Interviewer: The target is a DUF1877 domain-containing protein from Bacillales, possibly one domain of it: MGMVGAYMRVSSEELTELLQEPDRFEELLEDEERQTDIDKAWHGLYFLLTGETDLDEIDRHSLGKAVFGGDVIDGETGLAYLTPREVEDLSTRLQYIELEALEARYDVTTMNEQELYPFEREWGLEEKQYLLDQFNELKRVFAQASREREALVTWIG

The starting minibinder has 82 residues: GDPFRAGRILYLFRELGKAAQDGKTPLEEVLNKKNAFAREAREVLELMETGTDIPFDPEIYNFLLFLIKRSDEIYEKVKAAQ

A model of the two together, with the target as the first chain:
């Protein structure tokens, strides 16, 4: 089961409506075509993108927004979002990251010692490839939203 | 159940971290944020333990225990710095 890092593509107009009435997001969840996820890779990718292991201050590094989103829609749900401009900027920055450069940041010792989620699983060779596969998925969702000039709603669930 | 329980718990943990790091939040307020986070996390642990409303998932269960421990460490670090 576990916790999955999830994304929903929404229009600028839908984002504006959600900021005014966050409860409407439950209605949008019925539209599975606009949803995607990076599975359980969110903590590992956060580390590879930012160098940070701690979840205390997610806002510290701008690339971390690709994993946890930007501003919070509603503290009661923890939903966060990225505007279309933020999505476009992050998509461009993610596209410039070479897989080999991201792979070079994979640090078995740190990731296991700092117990990155899901820490019941030891970080090793299979887990490295898993993170690289999910990074490609992360790039895909941002590229798709960017092409359509969409916002993203993000959550862990 | 509430599909956003995990998100709320992580949001509360994030708010604790911000308060602990800014150097301006009173210790009592940091404690209140830690307790708010811990209460929500422990409620999920209890529901998993009863097996009624939330299926038991050892991966999530142990992660919440890890975060509760981290929240205590955050508070004690701020307290020690006074």
């Amino acid at each position: 089961m576990g916790m999955v890092g999830a994304y929903m593509r929404v229009s600028s107009e839908e984002l504006t409506e959600l900021l005014q009435e966050p409860d409407r997001f439950e209605e949008l969840l019925e539209d599975e075509e606009r949803q995607t996820d990076i599975d359980k890779a969110w903590h590992g990718l956060y580390f590879l993108l930012t160098g940070e292991t701690d979840l205390d201050e997610i806002d510290r590094h701008s690339l971390g927004k690709a994993v946890f989103g930007g501003d919070v829609i509603d503290g009661e749900t923890g939903l966060a979002y990225l505007t279309p401009r933020e999505v476009e900027d992050l998509s461009t920055r993610l596209q410039y990251i070479e897989l080999e450069a991201l792979e070079a940041r994979y640090d078995v010792t740190t990731m296991n010692e700092q117990e990155l989620y899901p820490f019941e699983r030891e970080w090793g060779l299979e887990e490295k490839q898993y993170l690289l596969d999910q990074f490609n998925e992360l790039k895909r969702v941002f590229a798709q939203a960017s092409r359509e000039r969409e916002a993203l709603v993000t959550w862990i669930g | 159940g509430d599909p956003f329980r995990a998100g709320r718990i992580l949001y509360l943990f994030r708010e604790l971290g911000k308060a602990a790091q800014d150097g301006k939040t009173p210790l009592e307020e940091v404690l209140n944020k830690k307790n708010a986070f811990a209460r929500e996390a422990r409620e999920v642990l209890e529901l998993m333990e009863t097996g009624t409303d939330i299926p038991f998932d050892p991966e999530i269960y142990n992660f919440l225990l890890f975060l509760i421990k981290r929240s205590d460490e955050i508070y004690e670090k701020v307290k020690a710095a006074q």

Where do they meet?

Designer: The binder uses helices 1 and 3 and nearby loops. The target offers hydrophobic patches around Trp155 and Met3, plus an acidic loop spanning Asp54 to Asp59. Every structure and binding effect here is computed, not measured.

Interviewer: In the first candidate, Y11S replaces a tyrosine resting on the target's Val72 and Gly75. What's the binding outcome?

Designer: A predicted reduction, so the start remains the running best. Serine only grazes target Val72 and Gly78, probably covering less surface than the ring.

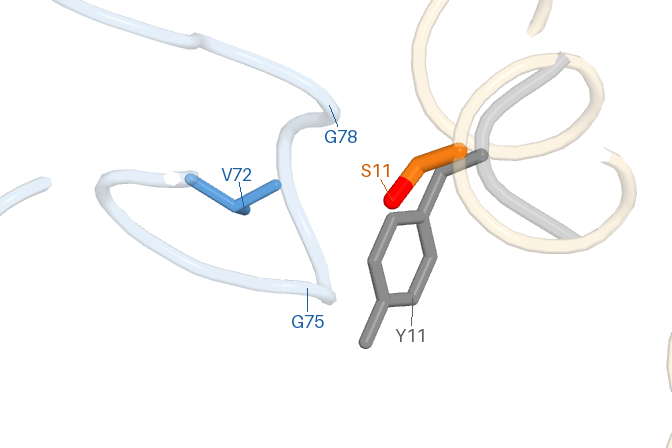
Y11S beside target Val72, Gly75 and Gly78, with the old side chain gray, the new one orange and target residues blue. These views use one predicted model apiece and draw its polar contacts as dashes; the description keeps to bonds found in a majority of the models.

Interviewer: Next come E59W and F63M. Binder Glu59 salt-bridges target Lys40, hydrogen-bonds to Tyr117 and touches Pro118. Binder Phe63 sits against target Met3, Trp42, Leu55 and Tyr117. Would this candidate bind any differently?

Designer: Yes, far more weakly in the prediction, with no reliable placement on the target. Losing a charge pair or aromatic packing could be responsible, but neither swap is isolated.

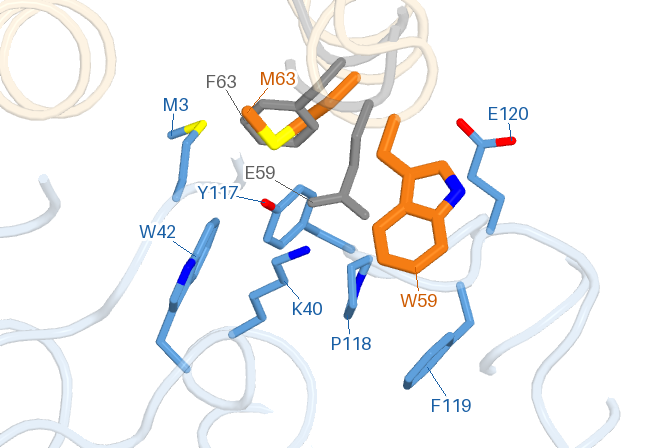
E59W and F63M near target Met3, Lys40, Trp42 and Tyr117.

Interviewer: In helix 1, Gly17 and Gln21 skim target Asp56, the glutamine also brushing Glu57 and Arg60. Do G17H and Q21E push affinity up or down?

Designer: Down, as modelled. Histidine leans on target Asp56, while glutamate finds no lasting contact. The acidic loop may repel the added negative charge, though histidine could also contribute.

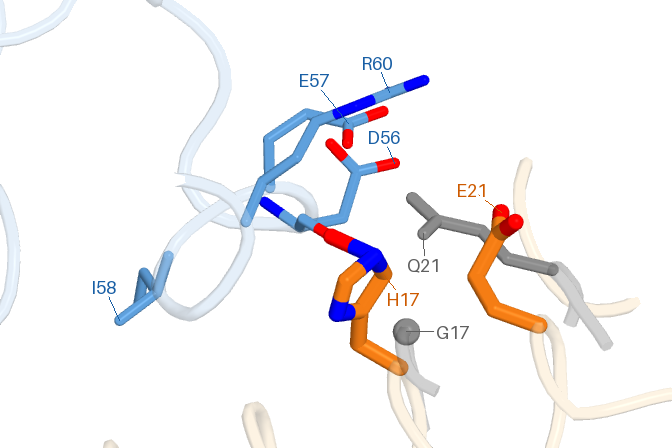
G17H and Q21E near target Asp56, Glu57, Ile58 and Arg60.

Interviewer: F13Q replaces a helix 1 ring lying against target Leu55 and Asp56. What's the outcome?

Designer: A predicted improvement, making this the running best. Glutamine hardly reaches those residues, and binder Phe4 loses contact with target Phe25, Thr77 and Leu79. The contacts don't explain the gain.

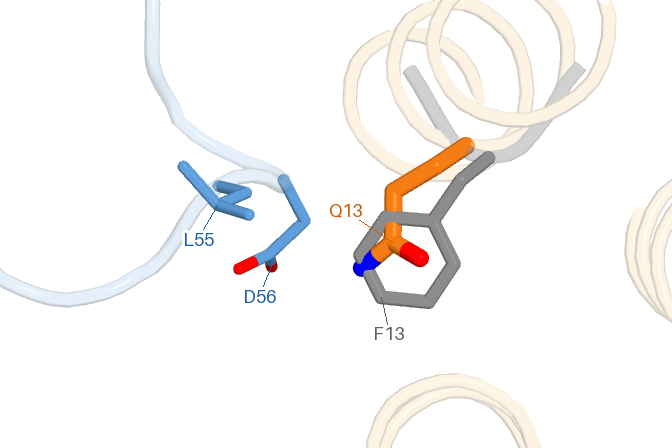
F13Q beside target Leu55 and Asp56.

Interviewer: Arg70, in helix 3, now hydrogen-bonds to target Gln114. Would R70L bind differently from the running best?

Designer: Yes, it's expected to bind more weakly. Leucine meets target Asp54 and Leu55, while binder Phe66 loses target Glu115. A positive, hydrogen-bonding side chain probably suits these acidic surroundings better.

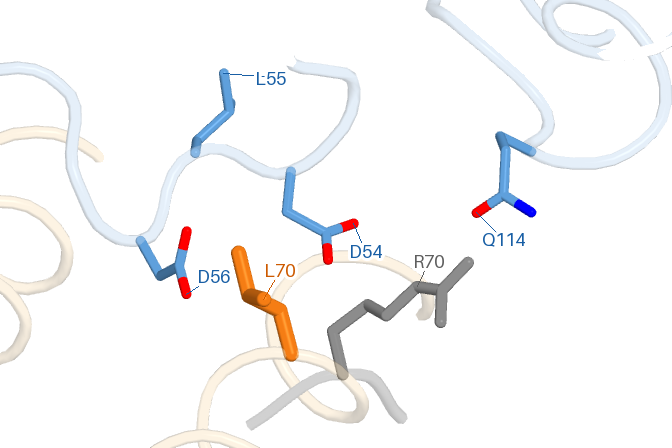
R70L with target Asp54, Leu55, Asp56 and Gln114.

Interviewer: R70W replaces that same arginine, and D57I a binder loop aspartate hydrogen-bonded to the backbone of target Gly2. Together, up or down?

Designer: Down, by prediction. Isoleucine rests on target Met1 and tryptophan on Asp56. Both hydrogen bonds disappear, as does binder Arg14's salt bridge to target Asp59. The new packing apparently can't repay those losses, though each swap's share is unknown.

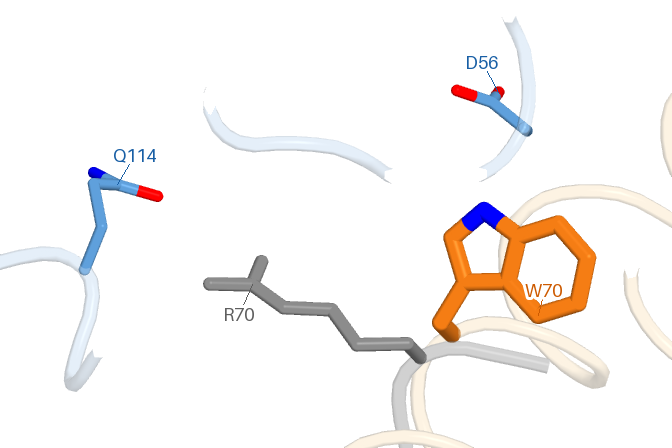
R70W beside target Asp56 and Gln114.

Interviewer: In helix 3, Ile60 touches target Gly2 and Met3, and the binder's Phe66 touches target Glu115 and Phe119. What comes of I60M with F66K?

Designer: An improvement in computed binding, so both join Gln13 in the running best. Methionine keeps target Met3, lysine keeps Glu115, and binder Phe4 regains target Phe25 and Thr77. Flexible methionine may fit better, and lysine may complement the nearby negative charge, but neither earns separate credit.

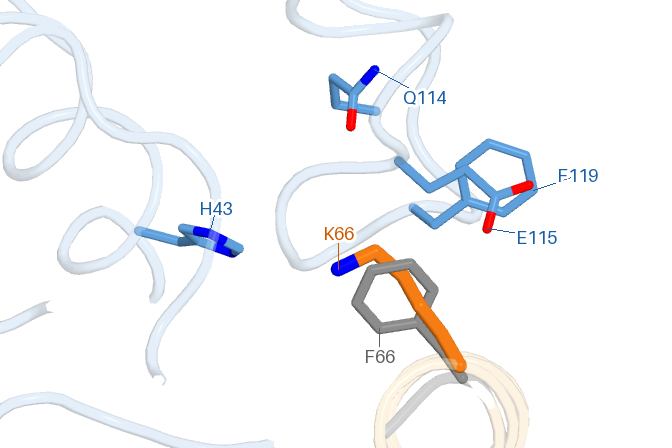
F66K among target His43, Gln114, Glu115 and Phe119.

Interviewer: Binder Gly17 grazes target Asp56, and its neighbor Lys18 salt-bridges target Asp59. Would G17Y with K18H change binding?

Designer: Yes, the prediction is weaker binding. Tyrosine lies against target Asp56 and Glu57, hydrogen-bonding to the latter, while histidine trades the salt bridge for a hydrogen bond. Lost charge or added bulk may outweigh the new contacts.

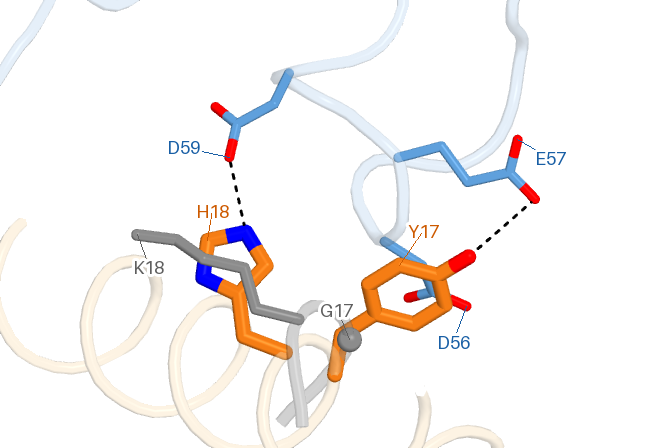
G17Y and K18H beside target Asp56, Glu57 and Asp59.

Interviewer: R8A shortens a helix 1 arginine resting on target Glu76. Which way does affinity go?

Designer: Neither direction, it seems from the prediction, and the running best stands. Alanine touches target Thr77 instead, suggesting the long, charged side chain is dispensable here.

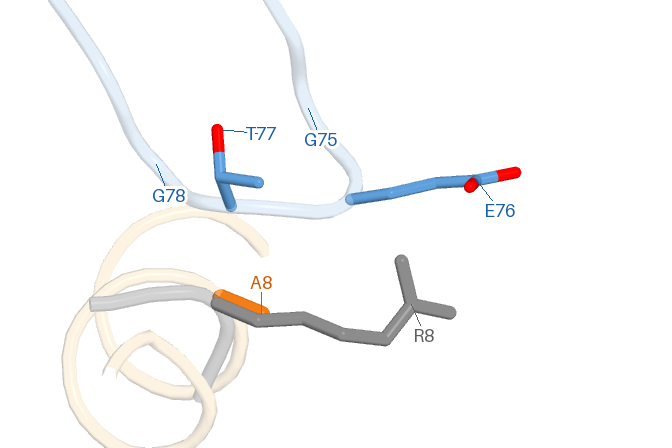
R8A alongside target Gly75, Glu76, Thr77 and Gly78.

Interviewer: Binder Gln13 makes only glancing contact with target Leu55 and Asp56. What's the outcome of Q13F?

Designer: A predicted improvement, and the new running best. The restored ring settles against both residues, plausibly burying more surface. Yet the opposite swap is favored before Met60 and Lys66 arrive. The preference may depend on the surrounding sequence or reflect variation between predictions.

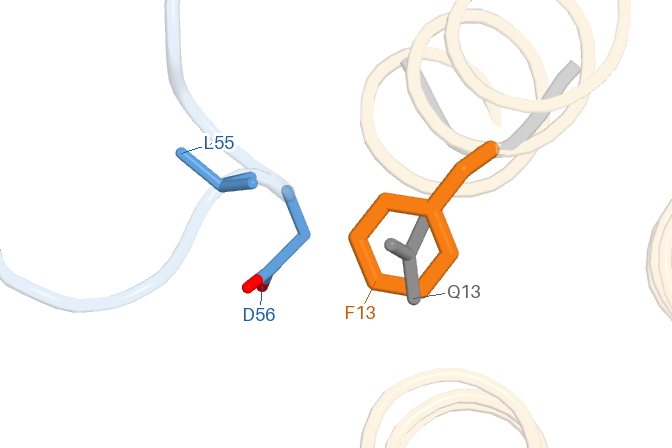
Q13F beside target Leu55 and Asp56.

Interviewer: Binder Phe4, in a loop, nestles among target Phe25, Leu29, Thr77, Leu79 and Trp155, while binder Gly17 skims target Asp56. Would F4H with G17H bind differently?

Designer: Yes, far more weakly as computed, leaving no trustworthy bound arrangement. Polar histidine probably suits that hydrophobic patch poorly. However, G17H also appears in another unfavorable pair, so I can't blame F4H alone.

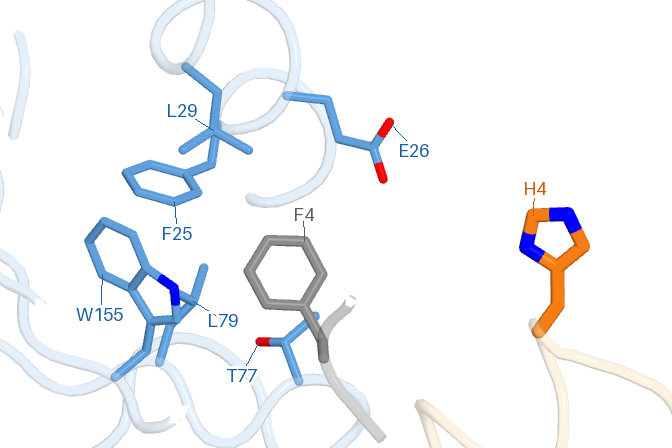
F4H, laid onto the earlier design's pose, among target Phe25, Leu29, Leu79 and Trp155.

Interviewer: P58E and K66R change helix 3 residues touching target Glu120 and Glu115, respectively. Up or down?

Designer: Neither, in the prediction, so they aren't kept. Glutamate stays against target Glu120, while arginine salt-bridges Glu115 and Glu120 and hydrogen-bonds to the Glu115 backbone. Repulsion from the added glutamate might cancel a gain, or those bridges may simply add little.

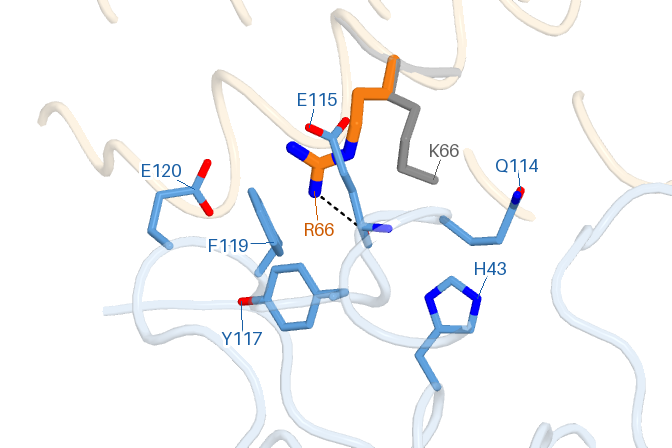
K66R near target Gln114, Glu115, Phe119 and Glu120.

Interviewer: Glu73, in helix 3, has no consistent partner on the target. What does E73K do to binding?

Designer: No meaningful shift is predicted, and glutamate stays. Lysine finds no partner either, so this position is probably too distant for charge reversal to matter.

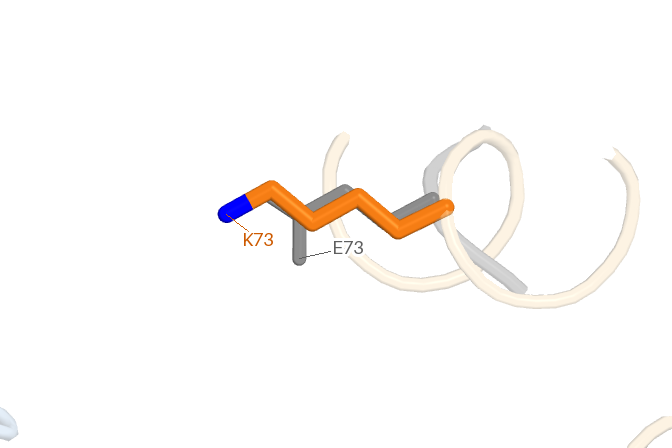
E73K, with no target residue close enough to draw.

Interviewer: Binder Arg8 now rests on target Glu76, hydrogen-bonds to its backbone and shares a backbone-to-backbone bond with target Thr77. Would R8H bind differently?

Designer: No, essentially no differently as modelled, so arginine stays. Histidine still touches target Glu76 and hydrogen-bonds to the Gly75 backbone. Like alanine, it suggests a tolerant position.

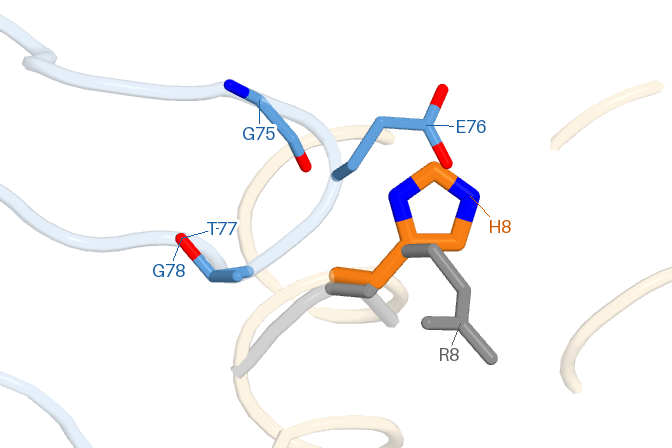
R8H alongside target Gly75, Glu76, Thr77 and Gly78.

Interviewer: Binder Pro58 lies against target Glu120. Does P58R push affinity up or down?

Designer: Neither way, by prediction, and proline remains. Arginine touches the same glutamate without forming a salt bridge, which may be why its charge brings no benefit.

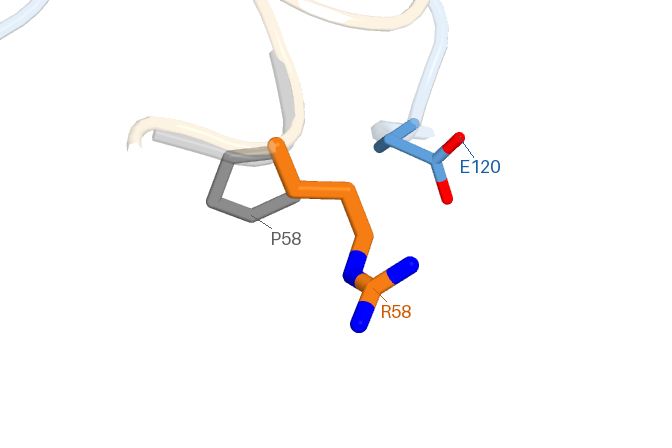
P58R beside target Glu120.

Interviewer: In this running best, Tyr11 still covers target Val72 and Gly75. What's the outcome of Y11S here?

Designer: No meaningful shift in predicted binding, so tyrosine stays. Serine just brushes target Val72, Gly75 and Gly78, but binder Arg14 gains hydrogen bonds to the backbones of target Phe68 and Gly69. Those may offset the cost this swap carries in the starting design.

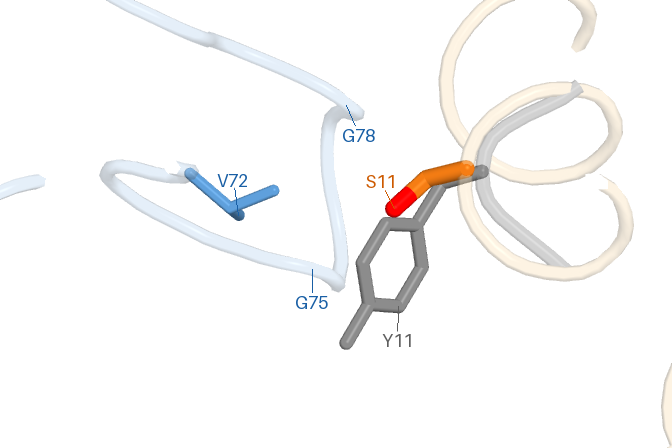
Y11S beside target Val72, Gly75 and Gly78.

Interviewer: Which design is best overall?

Designer: The one carrying I60M and F66K, with Phe13 restored. It has a confidently modelled interface and is predicted to bind far better than the start: GDPFRAGRILYLFRELGKAAQDGKTPLEEVLNKKNAFAREAREVLELMETGTDIPFDPEMYNFLLKLIKRSDEIYEKVKAAQ

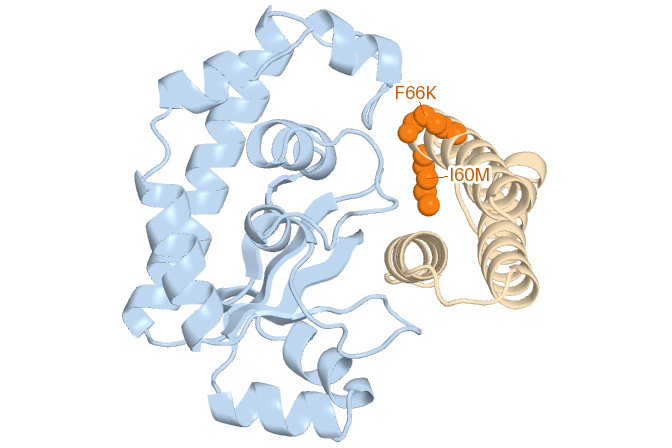
The whole final complex, with the target pale blue, the binder pale orange and the I60M and F66K side chains as orange spheres.

Interviewer: What does this target want from a binder?

Designer: The predictions favor aromatic side chains on its hydrophobic patches: binder Phe4 by target Trp155, and binder Phe63 by target Met3 and Trp42. They also favor an acidic residue, binder Glu59, facing target Lys40. The largest losses involve these positions, although always in paired swaps.

On the binder, flexible Met60 and positive Lys66 are favored together, while Arg14 and Arg70 supply positive partners for the target's acidic loop. The value of the rings at binder positions 11 and 13 seems to depend on context, and positions 8, 58 and 73 tolerate the swaps tried.

The predictions argue against a hydrophobic residue at binder position 70. With less certainty, since these swaps come in pairs, they also discourage bulk at 17, negative charge at 21, and giving up Lys18 or Asp57. Near the acidic loop, complementary charge appears to matter more than extra packing.